User: The target is a DUF3291 domain-containing protein from Bacteroidota, possibly just one domain of it: MIISTTELRVKDLLQLPLFFRLSKASVEQARRAPGNLQVSVRGTLLSGMTLTAWKDEASMMAYRNSGAHAEAMRNLKKVTRRYRTIWYEADGIPNWKEARQKLLQKPFREF

The starting binder is a nanobody: QVQLVESGGGLVQPGGSLRLSCAASGFISRIFYMGWYRQAPGKQRELVARFIDDGGTNYADSVKGRFTISGDNAKNTVYLQMNSLKPEDTAVYYCNANVLGPGSPFSTENYWGQGTQVTVSS

Predicted starting complex, target first:
Amino acid sequence: MIISTTELRVKDLLQLPLFFRLSKASVEQARRAPGNLQVSVRGTLLSGMTLTAWKDEASMMAYRNSGAHAEAMRNLKKVTRRYRTIWYEADGIPNWKEARQKLLQKPFREF
Amino acid sequence: QVQLVESGGGLVQPGGSLRLSCAASGFISRIFYMGWYRQAPGKQRELVARFIDDGGTNYADSVKGRFTISGDNAKNTVYLQMNSLKPEDTAVYYCNANVLGPGSPFSTENYWGQGTQVTVSS
Repeated sequence: MIISTTELRVKDLLQLPLFFRLSKASVEQARRAPGNLQVSVRGTLLSGMTLTAWKDEASMMAYRNSGAHAEAMRNLKKVTRRYRTIWYEADGIPNWKEARQKLLQKPFREF
Repeated sequence: QVQLVESGGGLVQPGGSLRLSCAASGFISRIFYMGWYRQAPGKQRELVARFIDDGGTNYADSVKGRFTISGDNAKNTVYLQMNSLKPEDTAVYYCNANVLGPGSPFSTENYWGQGTQVTVSS
């Protein structure tokens, strides 16, 4: 299975409504996406971390490149201050601690 | 806290049927989906069926036409009717619930049952 973990921070309070709308739509798409095994989202008002599990890389990429998630990616600079992501092959769905340890291997991209 | 209790597992012959049920209890704000996953020894956990709060369903390709997921929102309960069972359906079946969590309006928490064994054997 493929594990995808993302951490991001909202640009500022002015972008919060758009950030929430895009994030909610992306999460709803993930729950319905072919090959999705789990959707997990944790966060505060200004920060979020997502963990999604996928049958294979093709399923994950089909989700990421379409629909609401593709719209969210087109708006990333507008609504996001910083962002990092990792995906990797795993034998099971990690807990949040394990997922965060993997994510720490990646630098933030600042906007 | 949310607790999930599975029931309905057991030993059955090939071609037989079983009905799994899972009831969620505790403090439940909103359930986004409930579903069934399975794990055979030495294999990865896989999604079997998911019941989404908008009425949508997802099935693994290997169970389509044989398994049916249904929900009773009033009882926070999901059911999996398993028909035409095959030896490859042998696994521990886990109930999962994806529930609104604290923090943001789209935060989620995932809860898991302890699992119920399904064995399909002559």

Where does it sit?

Advisor: It lies against the target's helix around Phe20 to Arg32 and the strand around Leu37 to Gly43. Numbering is sequential along each chain, with no antibody scheme. The structures and all effects on binding come from computation, not experiment. Each variant is compared with the template, the best design so far.

User: Does Ser107Phe leave the nanobody binding better or worse than the starting template?

Advisor: Better, by prediction, so it enters the template. Ser107, in CDR3, only grazes the target's Val41, Arg42 and Gly43, whereas phenylalanine rests against them. The binder's Pro105 loses contact with target Phe20, but covering the strand with a flat ring seems to outweigh that.

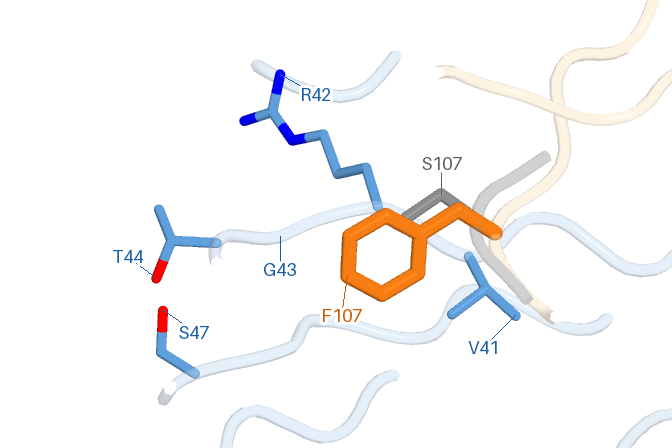
Ser107Phe beside target Val41, Arg42 and Gly43, with the old side chain gray, the new one orange and target residues blue. The close-ups each come from a single predicted structure, whose polar contacts are dashed; the text follows the consensus of the predictions, so the two can differ.

User: Should Phe106Val go into the affinity-maturation round?

Advisor: It is optional; predicted binding is about the same, and the template stays. Phe106, in CDR3, spans the target's Phe20, Ser23, Lys24 and Val41. Valine keeps only Ser23 and Lys24, while the binder's Gln44 gains contact with target Met1. A smaller hydrophobic group apparently suffices here.

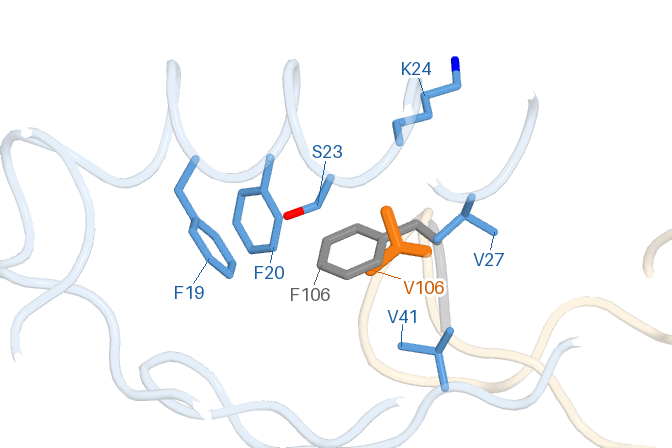
Phe106Val near target Phe20, Ser23, Lys24 and Val41.

User: Would swapping the template for the Tyr33Glu variant improve our hit?

Advisor: No, it is a large predicted setback. Tyr33, in CDR1, leans on the target's Arg31 and hydrogen-bonds to the backbone of target Val39. With glutamate, the nanobody has no reliable modelled placement. A negative charge near arginine sounds attractive, but evidently cannot replace the ring.

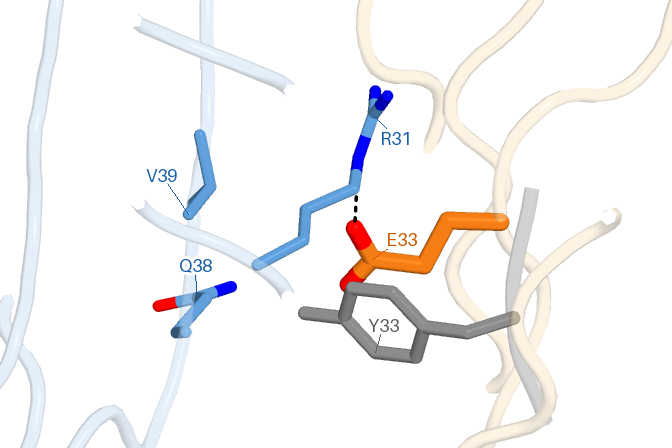
Tyr33Glu near target Arg31, Gln38 and Val39.

User: Characterise the effect of Ser104Pro on binding.

Advisor: Neutral: computed binding is essentially unaltered, so the template keeps serine. This CDR3 residue just brushes the target's Phe20, and proline makes fuller contact. Proline often sits well against aromatic rings, but here that brings no evident benefit.

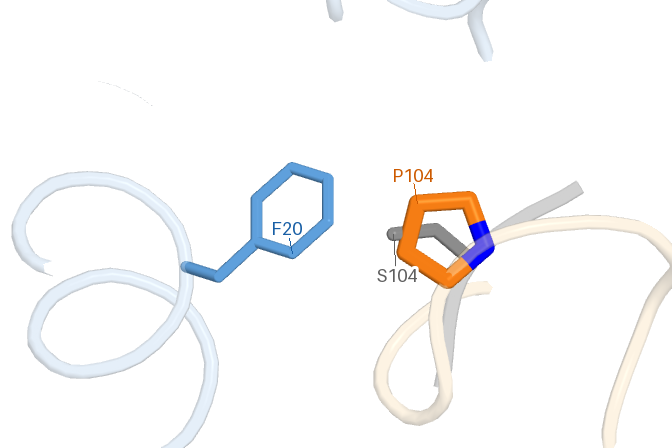
Ser104Pro beside target Phe20.

User: Evaluate the effect of Thr108Ser on affinity.

Advisor: There is no discernible effect on predicted affinity, and threonine stays. The side chain of Thr108, in CDR3, hydrogen-bonds to the backbone of target Val39 and Val41. Serine loses those bonds but keeps the backbone-to-backbone bond with Val41, and the binder's Glu109 gains a hydrogen bond to target Trp96. The side-chain bonds therefore look dispensable or replaceable.

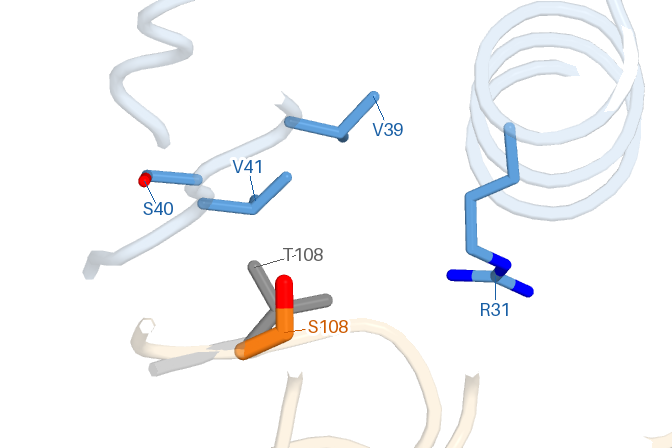
Thr108Ser alongside target Val39, Ser40 and Val41.

User: Should I prioritize Asn96Leu when choosing which binders to make?

Advisor: No, deprioritize it; predicted binding falls. Asn96, at the base of CDR3, has no stable contact with the target, while leucine reaches target Gln38. The contacts don't explain the loss, though a hydrophobic group may be a poor neighbour for that polar amide.

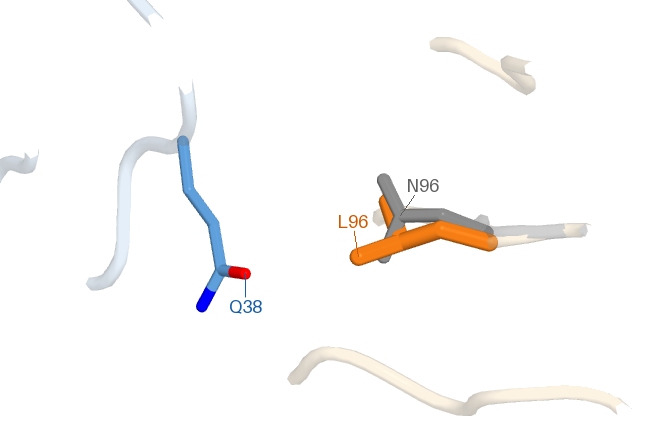
Asn96Leu beside target Gln38.

User: Tell me whether Tyr33Val binds better or worse than the template.

Advisor: Far worse, according to the prediction. Valine still touches target Arg31 but cannot hydrogen-bond to the Val39 backbone, and a new contact between the binder's Leu47 and target Leu37 does not compensate. Taken with glutamate, this suggests that position 33 needs tyrosine's broad ring, its hydroxyl or both.

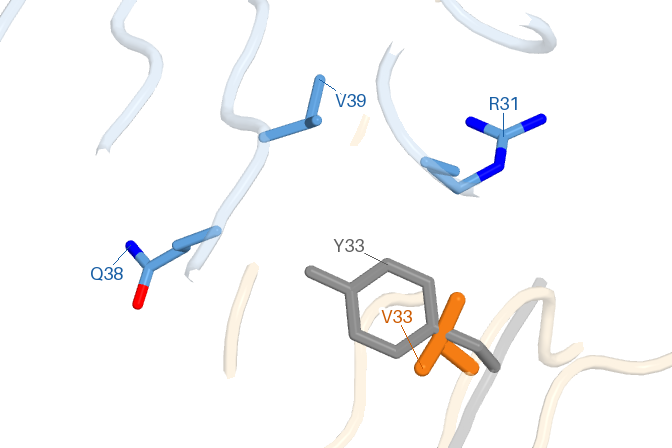
Tyr33Val near target Arg31, Gln38 and Val39.

User: Does Phe107Trp belong in the maturation round?

Advisor: No; it is predicted to undermine binding. Tryptophan keeps the target's Arg42 and Gly43 and reaches Thr44, but gives up Val41. The larger ring seems to shift along the strand, trading a hydrophobic partner for a more polar one.

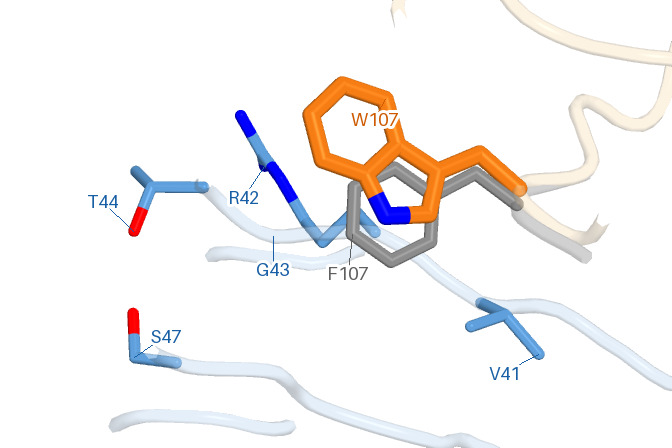
Phe107Trp along target Val41 to Thr44.

User: Would moving to the Phe106Lys variant improve our hit?

Advisor: No, the prediction is a major setback. Lysine holds no lasting contact where phenylalanine meets target Phe20, Ser23, Lys24 and Val41. The binder also loses Phe107's contact with Val41, Thr108's bond to the Val39 backbone and Gln44's bond to target Asp91. Since valine is tolerated, the likely problem is a positive charge on a partly hydrophobic patch beside Lys24.

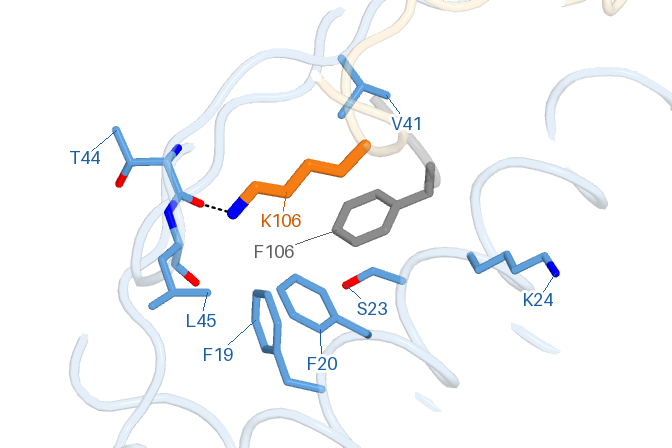
Phe106Lys near target Phe20, Ser23, Lys24 and Val41.

User: How would you characterise Asp54Tyr?

Advisor: Unfavourable: modelled binding suffers. Asp54, in CDR2, forms a salt bridge with the target's Arg32, which tyrosine only skims. A ring can stack on arginine, but from this position the complementary charge appears more useful.

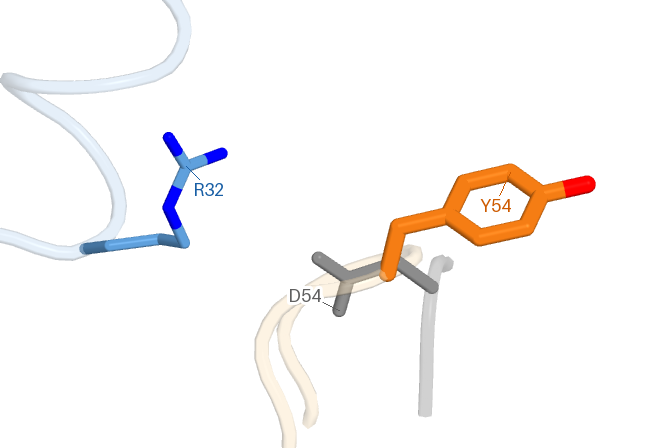
Asp54Tyr beside target Arg32.

User: What does Phe107Gly do to affinity?

Advisor: Predicted affinity decreases. Without a side chain, the binder's position 107 loses target Arg42 and Gly43 and hardly reaches Val41, although binder Pro105 regains target Phe20. Glycine and serine seem too small to cover this stretch, while tryptophan seems too large.

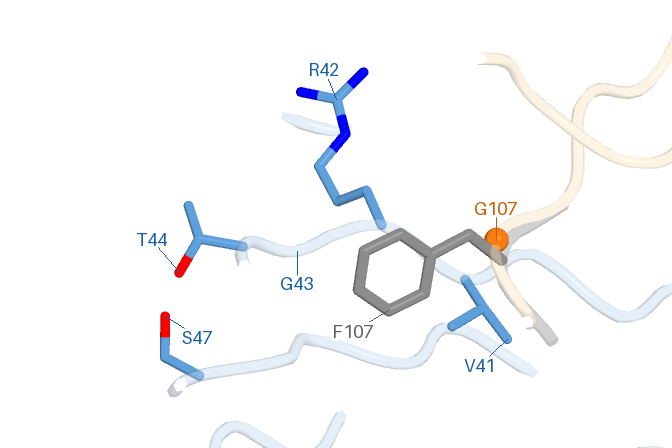
Phe107Gly along target Val41, Arg42 and Gly43.

User: Should Arg50Asp be a priority?

Advisor: No; predicted binding falls sharply. Arg50, in CDR2, hydrogen-bonds to the target's Asn36 and to the backbone of its Arg31 and Leu37, linking helix and strand. The aspartate variant cannot be placed on the target with confidence. Backbone carbonyls need hydrogen-bond donors, and a short acid probably offers neither the reach nor the chemistry.

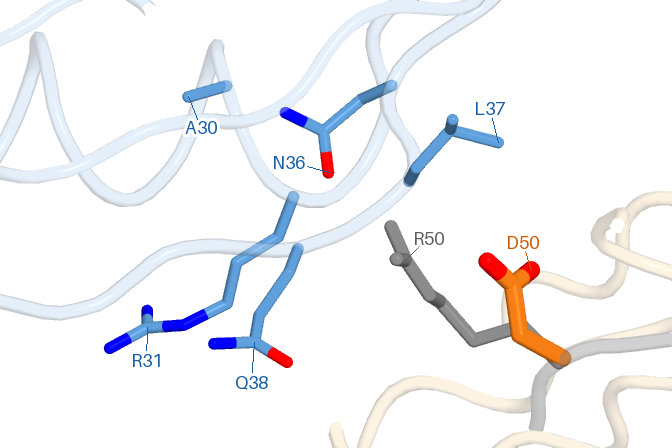
Arg50Asp, laid onto the template's pose, near target Arg31, Asn36 and Leu37.

User: Is binding better or worse with Thr108Ile?

Advisor: Worse, as modelled. Isoleucine keeps the backbone pairing with target Val41 and trades threonine's side-chain hydrogen bonds for packing against Val27 and Val41. The binder's Asp61 also gains a salt bridge with target Lys55. However, binder Phe106 loses Lys24 and Val41, and Phe107 loses Val41. Serine drops the same hydrogen bonds harmlessly, so crowding of the neighbouring rings is the likelier cause.

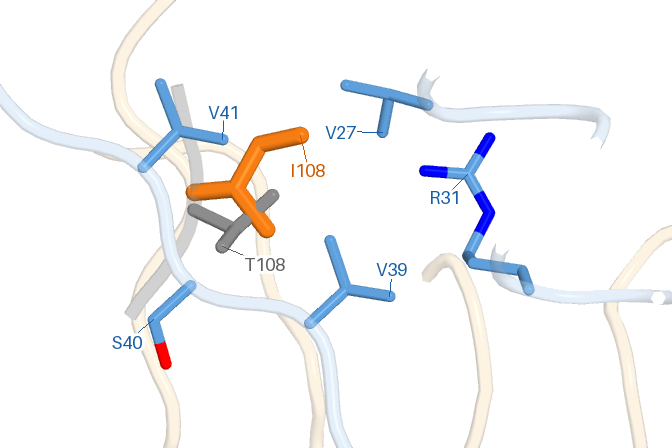
Thr108Ile near target Val27, Val39, Ser40 and Val41.

User: Should Phe32Glu go forward for maturation?

Advisor: No; it is expected to undermine binding severely. Phe32, in CDR1, lies against the target's Arg31, and with glutamate no dependable binding pose emerges. As at position 33, an acid does not stand in for a ring, which may cover the arginine or help shape the loop.

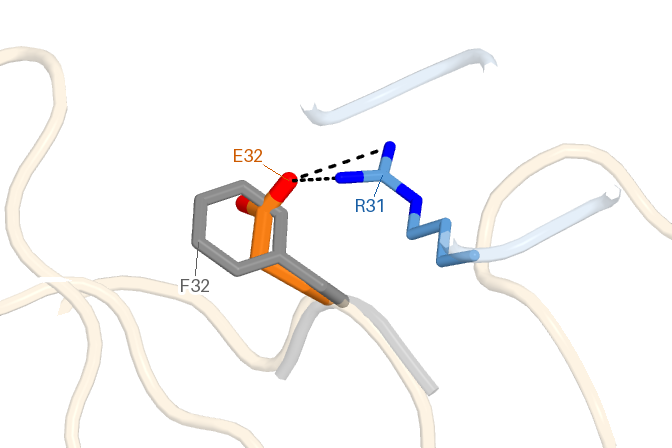
Phe32Glu beside target Arg31.

User: Would replacing the template with the Asn58Leu variant improve our hit?

Advisor: Yes, it is a predicted improvement, and Leu58 joins Phe107 in the template. Asn58, in CDR2, only glances off the target's Arg31 and Arg32, while leucine settles against Arg32. Arginine has a hydrocarbon stem beneath its charged tip, which plausibly suits a nonpolar neighbour.

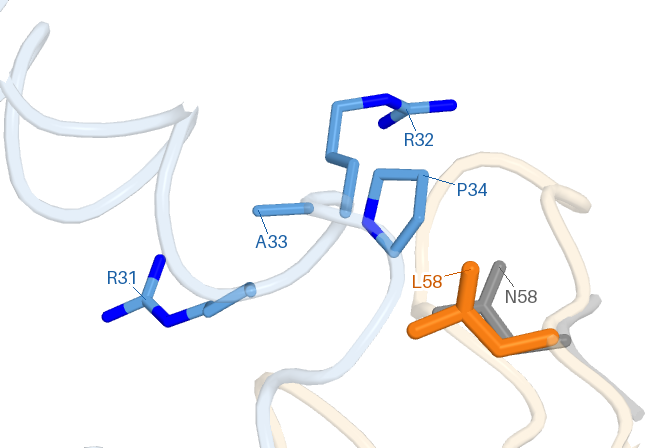
Asn58Leu near target Arg31 and Arg32.

User: Characterise the effect of Ile52Asp.

Advisor: Strongly unfavourable: predicted binding suffers badly. Ile52, in CDR2, rests against the target's Arg32. Aspartate forms no persistent contact, and the binder's Leu58 loses Arg32 too. With binder Asp54 already supplying a negative charge, this position seems to call for nonpolar surface.

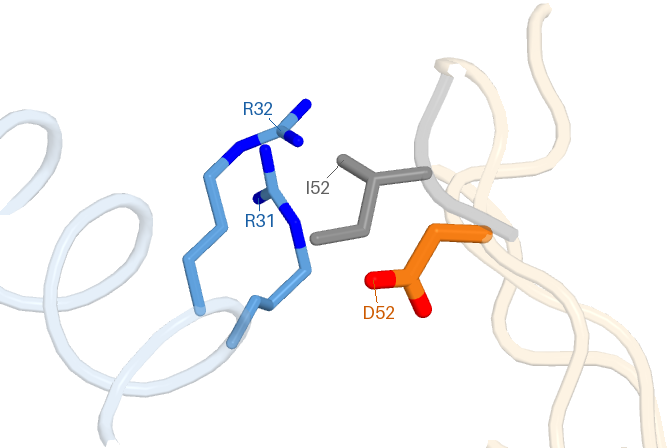
Ile52Asp near target Arg31 and Arg32.

User: Evaluate Ile52Phe for its effect on affinity.

Advisor: Computed affinity increases, and the template takes Phe52. Isoleucine meets only target Arg32, whereas the ring covers Arg31 as well, perhaps adding cation–π attraction. The gain comes even though the binder's Gln44 loses target Asp91 and its Tyr33 loses the bond to the Val39 backbone. That hints that Tyr33 matters more for its ring than its hydroxyl.

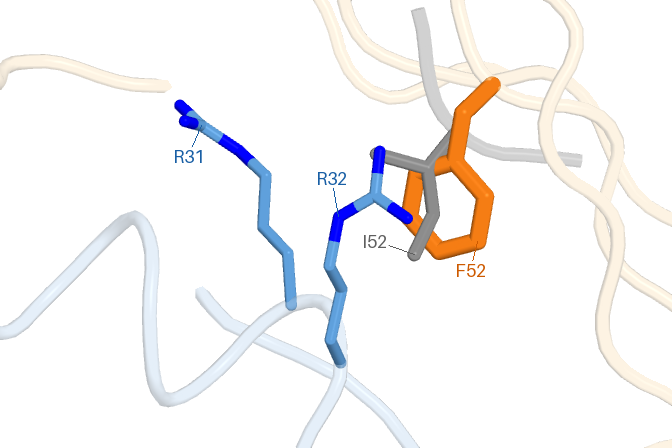
Ile52Phe beside target Arg31 and Arg32.

User: Should I prioritize Asn110Tyr?

Advisor: No, deprioritize it; predicted binding drops steeply. Asn110, in CDR3, sits against target Gln38 and hydrogen-bonds to Ser40 and the Val39 backbone. Tyrosine touches Gln38 and Val39 but loses those bonds. This part of the strand appears to need a compact polar partner.

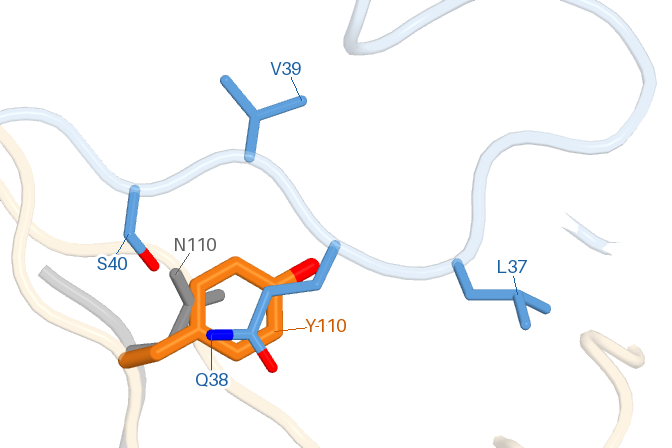
Asn110Tyr alongside target Gln38, Val39 and Ser40.

User: Which design comes out best overall?

Advisor: The one carrying Ile52Phe+Asn58Leu+Ser107Phe, which is predicted to bind far better than the start, with a confidently modelled interface: QVQLVESGGGLVQPGGSLRLSCAASGFISRIFYMGWYRQAPGKQRELVARFFDDGGTLYADSVKGRFTISGDNAKNTVYLQMNSLKPEDTAVYYCNANVLGPGSPFFTENYWGQGTQVTVSS

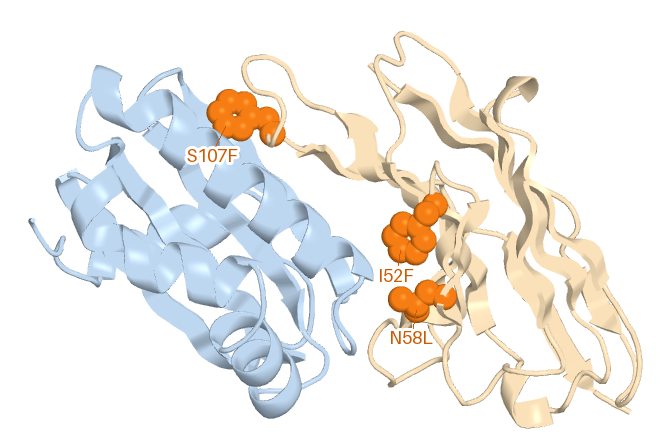
The final complex, with the target pale blue, the binder pale orange and the side chains that differ from the start as orange spheres.

User: What does this target want from a binder?

Advisor: The predictions favor covering the target's Arg31 and Arg32 with aromatic side chains at binder positions 32, 33 and 52, with Asp54 providing the salt bridge. Leucine is preferred to asparagine at 58, although it shows no steady contact in the final model.

Along the target's strand, they favor hydrogen-bond partners. The binder's Arg50 and Asn110 look especially important. Its Tyr37 and Asn98 also bond to the strand's backbone, though neither is tested by mutation. Position 108 pairs its backbone with target Val41 and does best with a small side chain, threonine or serine.

Next to it, they favor a hydrophobic residue at binder position 106, phenylalanine or valine, against the target's helix, and phenylalanine at 107 over target Val41 to Gly43.

The binder changes to avoid are acids at 32, 33, 50 or 52, valine at 33, lysine at 106, glycine or tryptophan at 107, loss of the charge at 54, and bulkier, less polar residues at 96, 108 or 110. Both opposite charges and extra contacts can mislead here: the predicted gains come from nonpolar side chains that fit the target while leaving the salt bridge and the Arg50 and Asn110 hydrogen bonds in place.